The starting design is a 64-residue, three-helix minibinder that sits against loops of its target, a DUF2141 domain-containing protein from Sphingomonadales. Every structure and every effect on binding described here comes from computation, not experiment.

Target sequence: MAFEHLLPLATSIFLAAAAPGTTLDLPISNARNTKGVFHICVTAAERQFPDCSKDPAAIKRTVAATTRSVRIGGIPAGRYAVTLFHDENNNQRLDTMLGIPREGFGFSRNPAVRFGAPKFRQVEFQLVPGNNSQPIHLQYLL

Starting binder: QMSEKELARKIKKYVKTQAKIMDEEDAEDVRKRMRKLKKEKSLEAKMEYEMLKEILRLWEKRQQ

The two are predicted to dock like this:
């Protein structure tokens, strides 16, 4: 009967409810030491990427550099990018020399990082309802 | 602390690697960065400019 299929049309879901919640696991590998912290940003803001500070809706986590995985729940389903940097001296910045990162960094989908930060399209991924995983492999150029 | 010799070696490796792996979009980003650096007067900006110039030179040579 067609009426049973119409009840779950979720009219109120699309109009009234937030996108279904997701859980994101971020395994972290290749840290060269455990000094300082990791700064993690989960963002859907393509225009502001990679500058997490310019996205007020970004989900931000700071964890000890001994951390091997971060779990973030309650994220609305959608498309996101993750940035991570290893702030070894705890100054809340990715230190550079001649524009070259002096500290570790990583991105969702772990693209080969050539010049500058990758584009959002290279690192974006879908969060779906339920459990999601995005391993982050730290890279160190200096 | 990284020695001056070790730092120079790592920067040289970075230059060679970028020239090898960059694509056309990367090269244009390098040119854009160089134009911005030209407006700055600091020693570090001049040094970065010269490093990027060398990256482009090596990259362009590989296109031949």
């Amino acid at each position: 009967m067609a009426f049973e299929h119409l009840l779950p049309l979720a009219t109120s879901i699309f109009l009234a409810a937030a996108a279904p919640g997701t859980t994101l696991d971020l395994p972290i590998s290749n840290a060269r030491n455990t000094k300082g912290v990791f700064h993690i940003c989960v963002t859907a803001a393509e225009r502001q990427f990679p500058d997490c500070s310019k996205d007020p809706a970004a989900i931000k986590r700071t964890v000890a550099a001994t951390t091997r995985s971060v779990r973030i729940g309650g994220i609305p389903a959608g498309r996101y990018a993750v940035t991570l940097f290893h702030d070894e001296n705890n100054n809340q910045r990715l230190d550079t020399m001649l524009g070259i990162p002096r500290e570790g960094f990583g991105f969702s989908r772990n693209p080969a990082v050539r010049f500058g930060a990758p584009k959002f399209r290279q690192v974006e991924f879908q969060l779906v309802p339920g459990n999601n995983s995005q391993p982050i492999h730290l890279q160190y150029l200096l | 602390q990284m020695s001056e010799k070790e730092l120079a070696r790592k920067i040289k490796k970075y230059v060679k690697t970028q020239a090898k792996i960059m694509d056309e979009e990367d090269a244009e980003d390098v040119r854009k960065r160089m134009r911005k650096l030209k407006k700055e007067k600091s020693l570090e900006a001049k040094m970065e400019y010269e490093m990027l110039k060398e990256i482009l030179r090596l990259w362009e040579k590989r296109q031949q």

On helix 1, Leu7 rests on the target's Met97, Lys10 on its Leu142, and Tyr14 on its Ile100 and Leu141. Gln18 and Ile21 lie against target Arg114, and Gln18 hydrogen-bonds to the backbone of target Phe115. The binder's Asp23 and Asp26 form salt bridges with Arg114, while Glu25 and Asp29 pair with the target's Arg121 and Lys119, respectively. Binder residues Val30, Arg33 and Leu52 gather around Phe115. From helix 3, Glu48 and Met51 cover target Leu98, and Glu44 hydrogen-bonds to its backbone. Each step mutates the best design so far, called the parent.

Step 1 builds the I11V, D26V variant from the starting design, and it is predicted to be the weaker binder. Asp26, on helix 2, pairs with target Arg114. Valine has no charge to offer and leans on target Phe115 instead, and the bridge from binder Glu25 to target Arg121 also goes. Position 11, on helix 1, only grazes the target with either side chain, so the lost charge pairs are the likelier cause. The parent stays.

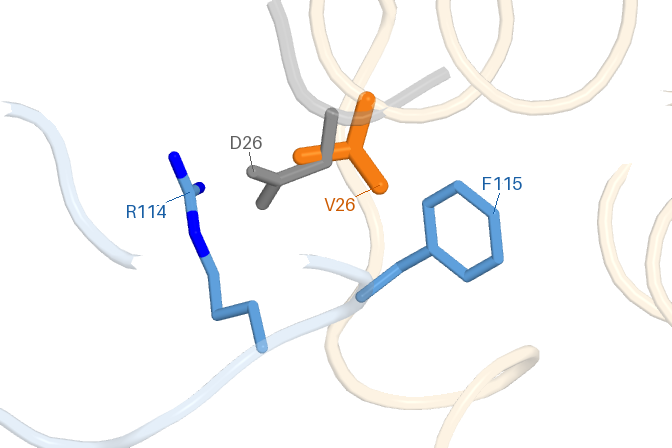
D26V beside target Arg114 and Phe115, with the old side chain in gray, the new one in orange and target residues in blue. Dashes in these pictures mark polar contacts in a single prediction; only those that persist from model to model count as bonds in the text.

In step 2, once I11V and Q18M are made, the modelled interaction is strengthened. On helix 1, Met18 gives up the glutamine's backbone hydrogen bond but lies against both Arg114 and Phe115 of the target, while Val11 stays marginal. Binder Glu25 gains a bridge to Arg114, and Asp26 now touches Phe115. A flexible nonpolar chain plausibly suits the aromatic ring and the arginine's hydrocarbon stem, though neither mutation is tested alone. Both are carried forward.

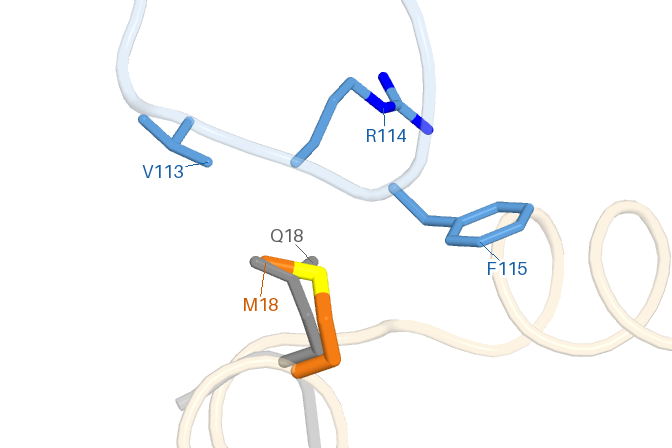
Q18M with target Val113, Arg114 and Phe115.

In step 3, the L7I, M22K variant, set against the parent, is a far weaker predicted binder. Leu7 on helix 1 contacts target Met97 and Leu142, and Met22, in the following loop, contacts target Phe115. The variant cannot be placed reliably, so its contacts are unknown. A charge beside the ring or a β-branched residue in the helix could each be responsible. Both mutations are dropped.

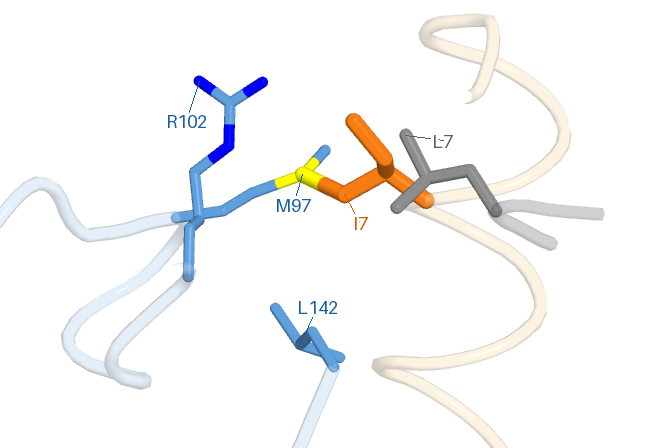
L7I with target Met97, Arg102 and Leu142.

The K5E mutant of step 4 should bind about as the parent does. Position 5 on helix 1 makes no lasting contact as either lysine or glutamate, which probably explains why reversing its charge matters little. It is not kept.

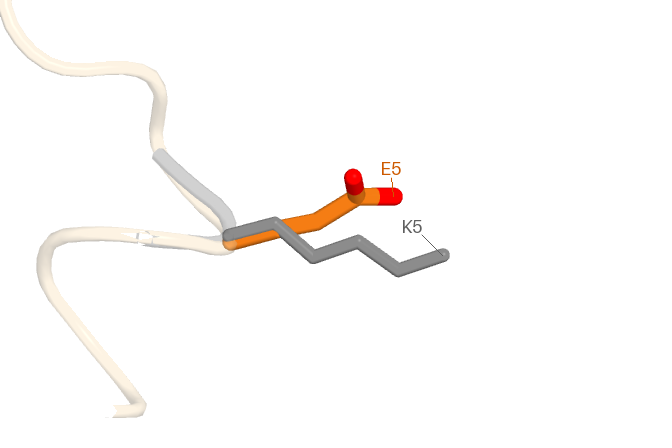
K5E, with no target residue near enough to draw.

Step 5, K10M with V30W, seems to hurt predicted binding badly. In the parent, Lys10 on helix 1 rests on target Leu142, near the like charge of target Arg32, and Val30 on helix 2 meets target Phe115. No dependable pose emerges for the variant. Removing a repulsion ought to be harmless, so crowding by the bulky tryptophan is a reasonable but untested guess. The parent is retained.

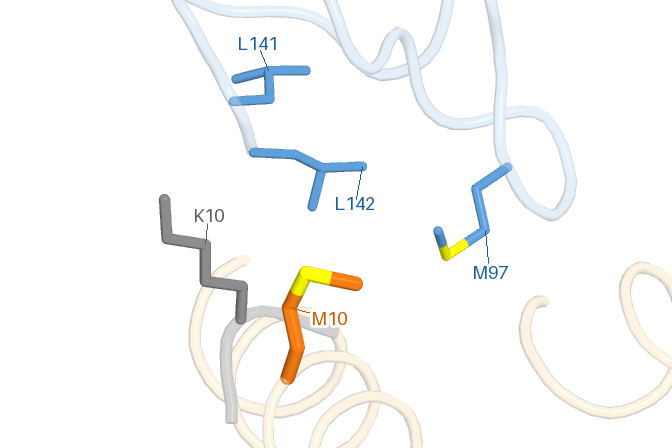
K10M with target Met97, Leu141 and Leu142.

In step 6, D26I is detrimental to computed binding. Isoleucine keeps the contact with target Phe115 but cannot form the salt bridge to target Arg114. Binder Glu25 loses its own bridge to that arginine, although Ile21 moves against it. This single mutation echoes the valine of step 1 and suggests that position 26 needs a polar group. It is discarded.

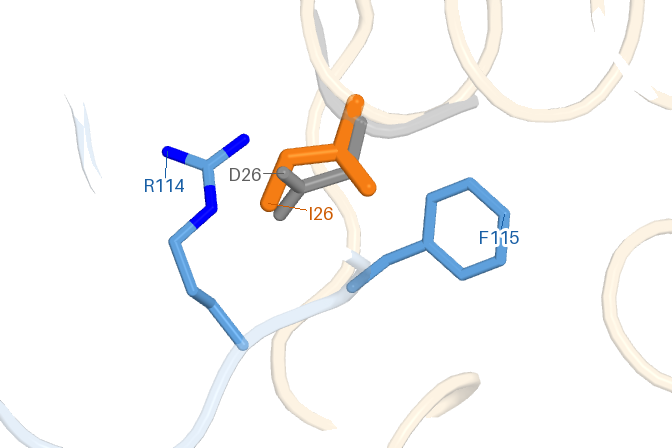
D26I with target Arg114 and Phe115.

Step 7 builds E44K from the parent and gives a much weaker binder in the model. Glu44 on helix 3 accepts a hydrogen bond from the backbone of target Leu98. Lysine cannot do this and finds no stable contact. Distant contacts shift too: binder Leu7 leaves target Leu142 and Glu25 leaves target Arg114, while Tyr14 gains a hydrogen bond to that arginine's backbone. The lost bond, the new positive charge or both may be to blame. Glu44 stays.

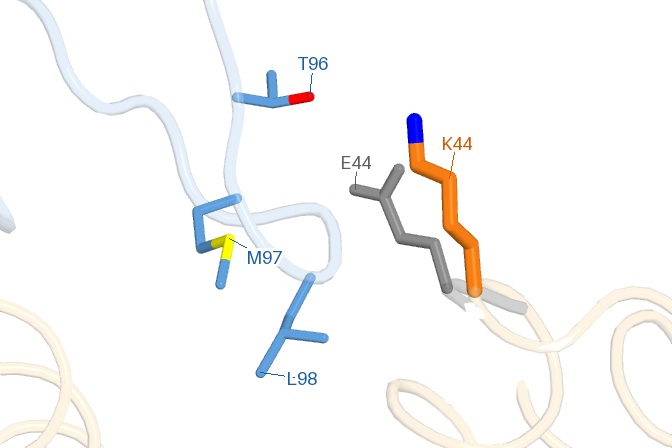
E44K with target Thr96, Met97 and Leu98.

Once E48A and M51G are made in step 8, the predicted interaction is severely undermined. Both helix 3 residues cover target Leu98 in the parent, and Met51 also reaches target Ile100. Alanine and glycine hardly reach this loop, and binder Glu44 loses its hydrogen bond there. New contacts from Val11 to the target's Met97 and Leu142 do not compensate. Uncovering Leu98 is the likely cost, and glycine may also loosen the helix. Neither is kept.

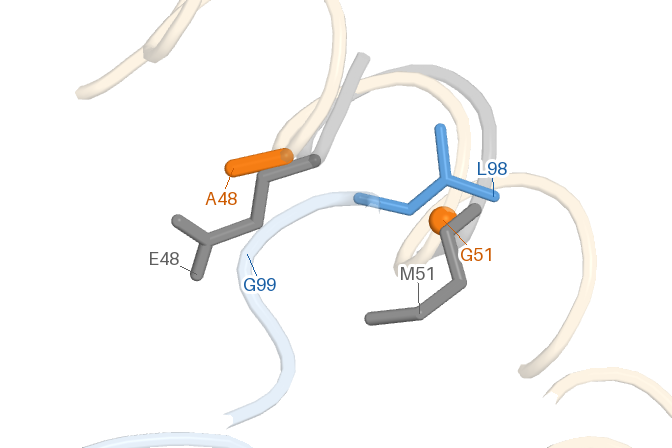
E48A and M51G with target Leu98 and Gly99, the old binder laid onto the new pose.

The D26N, M47L variant of step 9, compared with the parent, is predicted to be a stronger binder. Asn26 loses the salt bridge, but it lies against target Arg114 and Phe115 and hydrogen-bonds to the Phe115 backbone. Binder Asp29 replaces Glu25 as a charge partner of Arg114. On helix 3, Leu47 touches target Leu98 less than methionine does. The contacts point to the amide, which can both donate and accept hydrogen bonds, but its effect is not isolated. Both mutations enter the parent.

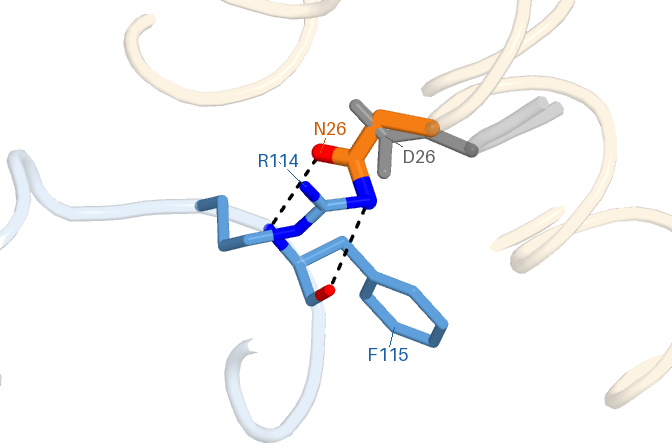
D26N with target Arg114 and Phe115.

In step 10, the R33F, E44R mutant is expected to bind less avidly than the parent. Position 33 on helix 2 contacts target Phe115 as either residue. Glu44 only brushes target Met97 and Leu98 in this parent, and arginine similarly brushes Thr96 and Leu98. The contacts explain little, though a positive residue at 44 again accompanies a loss. The pair is dropped.

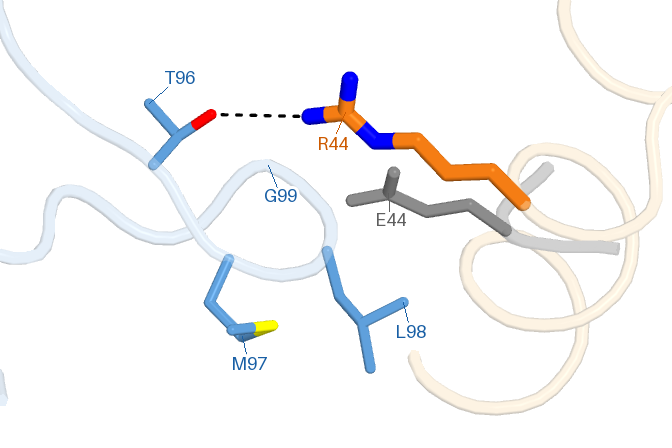
E44R with target Thr96, Met97, Leu98 and Gly99.

Step 11, E4P, seems not to matter for predicted binding. Neither residue engages the target, although binder Met2 now reaches target Leu142. Proline is often tolerated in the first turn of a helix, which may apply here at the start of helix 1. The parent is unchanged.

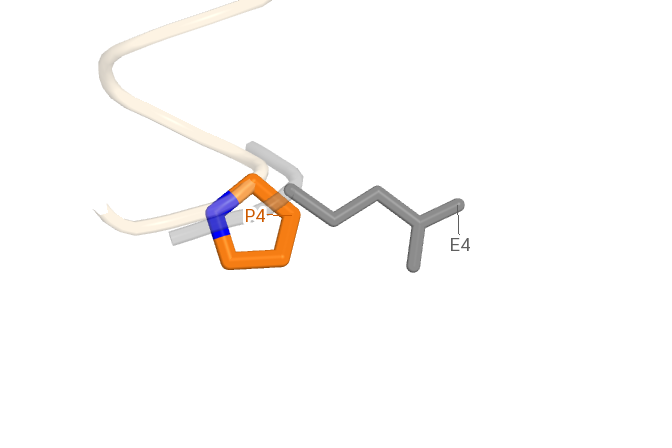
E4P, with no target residue within drawing range.

For modelled binding, the K5E and I55M pair of step 12 is neutral. Position 5 again stays clear of the target. On helix 3, the longer Met55 reaches target Phe115, which isoleucine does not steadily do, while binder Val11 gains target Ile100 and Ile21 loses target Val113. Extra contact around the ring brings no evident net gain, and neither mutation is adopted.

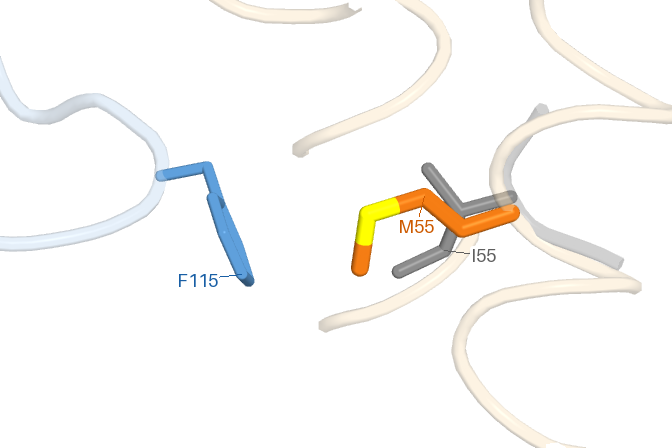
I55M with target Phe115.

Step 13 builds R62A from the parent, and it is computed to be neither stronger nor weaker. The position lies near the end of helix 3, without a persistent target contact before or after, so the arginine appears dispensable for binding. The parent stands.

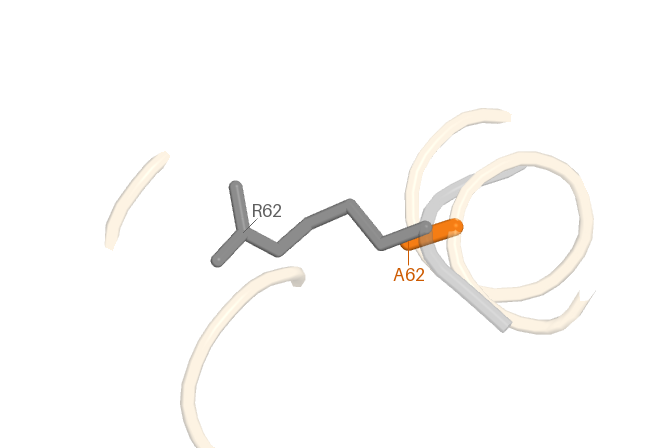
R62A, with no target residue close enough to show.

Once E60K is made in step 14, the predicted interaction is strengthened. Neither glutamate nor lysine at this helix 3 position holds a contact with the target, so the contacts do not explain the gain. A change in the binder's internal charge balance or in longer-range electrostatics is possible. Lys60 is carried forward.

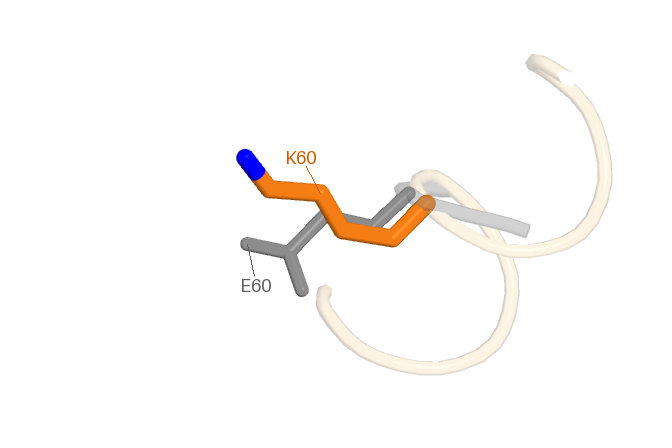
E60K, with no target residue near enough to draw.

In step 15, the K10R, N26M variant, set against the new parent, is a far weaker binder in the model. Arg10 behaves like the lysine, touching target Leu142 close to target Arg32. Met26 still lies on target Arg114 and Phe115 but lacks the backbone hydrogen bond. Arg114 also loses binder Met18 and Asp29, pairing with Asp23 instead. This fits the earlier losses with nonpolar residues at 26, although Arg10 may contribute. Both are rejected.

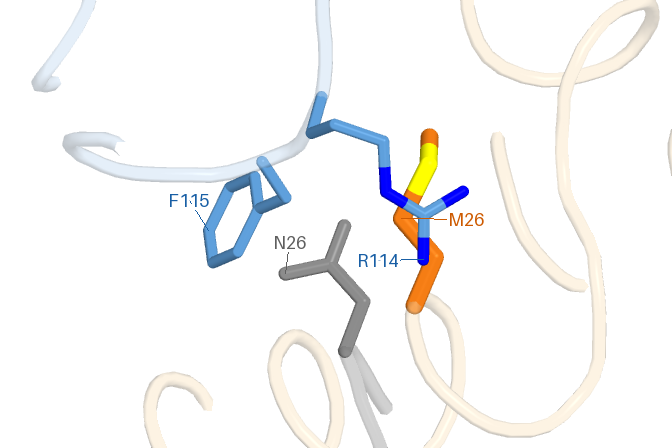
N26M with target Arg114 and Phe115.

The E44M, L52V mutant of step 16 is expected to bind much as the parent does. Met44 trades the hydrogen bond to the backbone of target Leu98 for nonpolar contact with that residue. Further along helix 3, the smaller Val52 still meets target Phe115, and Ile55 joins it. The hydrogen bond thus looks replaceable, which suggests that positive charge is the trouble with lysine and arginine at 44. The parent is kept.

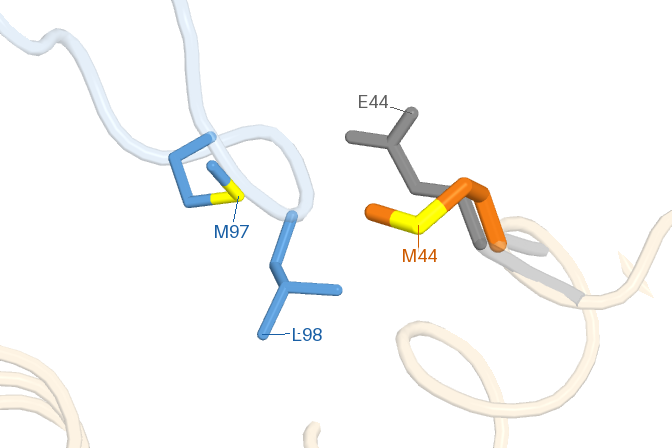
E44M with target Met97 and Leu98.

Step 17, V11A with V30A, seems to hurt computed binding greatly. Ala11 loses the valine's faint touch on target Ile100, and Ala30 still meets target Phe115, though with less side chain to offer. Binder Met51 comes off target Leu98. These changes look modest for so large a loss, so the two valines may also support the packing of the helices. Both valines stay.

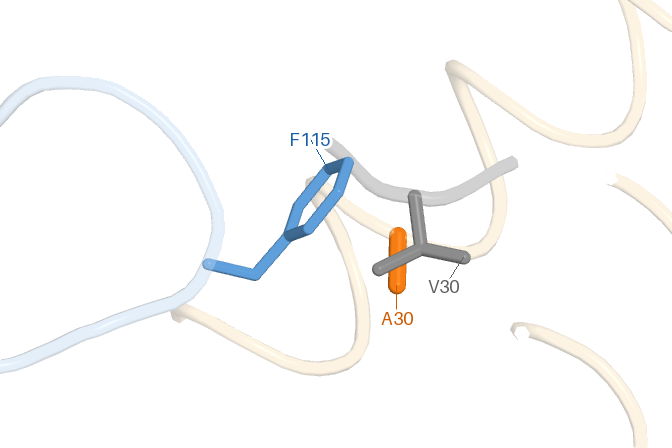
V30A with target Phe115.

In step 18, K10R with M18G is strongly detrimental to predicted binding. The parent's Met18 spans target Val113, Arg114 and Phe115, and its Lys10 rests on target Leu142. The variant has no trustworthy pose to compare. Glycine removes the whole side chain and favors helices poorly, making it the natural suspect, but K10R appears in two large losses and is never tested alone. Neither is kept.

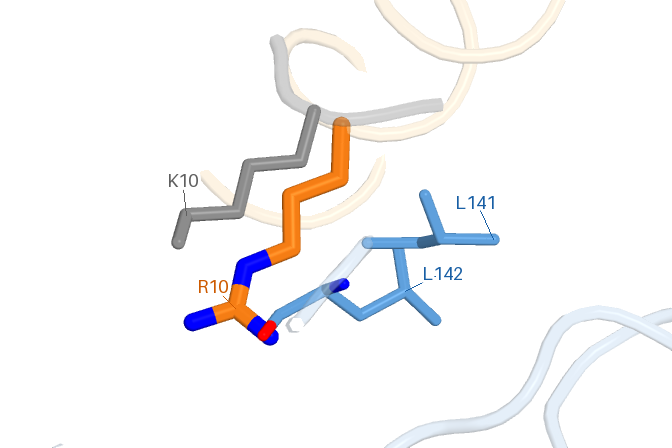
K10R with target Leu141 and Leu142, the variant laid onto the earlier design's pose.

The best design overall is the parent from step 14, carrying I11V, Q18M, D26N, M47L and E60K. It is predicted to bind far better than the starting design, and its interface is modelled with confidence.

Final binder: QMSEKELARKVKKYVKTMAKIMDEENAEDVRKRMRKLKKEKSLEAKLEYEMLKEILRLWKKRQQ

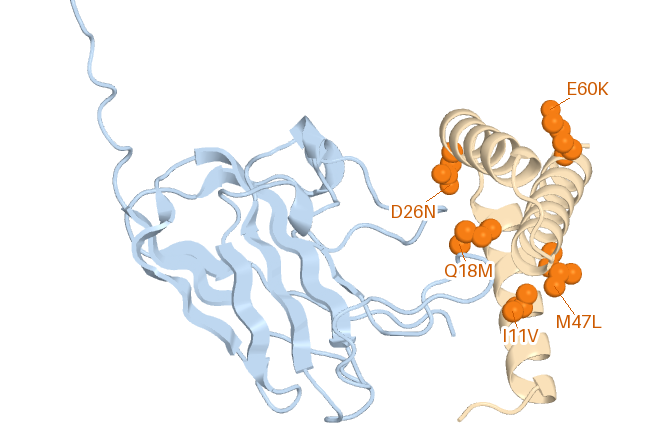
The final complex, with the target in pale blue, the binder in pale orange and side chains that differ from the start as orange spheres.

The predictions favor a binder that holds two target loops at once. Around the target's Val113, Arg114 and Phe115, they favor a flexible nonpolar residue such as methionine at binder position 18, supported by Ile21, Val30, Arg33 and Leu52. Position 26 does best when polar, with asparagine bonding to the Phe115 backbone while an acid at 29 pairs with target Arg114 and Lys119. On the target loop from Met97 to Ile100, they favor side chains at binder positions 48 and 51 long enough to cover Leu98, and glutamate or methionine at 44. The binder's Leu7, Lys10 and Tyr14 together span this loop and the target's Leu141 and Leu142. Lysine at 60 is favored without any steady contact.

The predictions argue against nonpolar residues at binder position 26 and positive charge at 44. On the less certain evidence of paired mutations, they also disfavor glycine at 18, trimming 48 and 51 together, shrinking both valines at 11 and 30, tryptophan at 30, and isoleucine at 7 combined with lysine at 22. The mutations tried at 4, 5 and 62, away from the interface, leave predicted binding about where it is.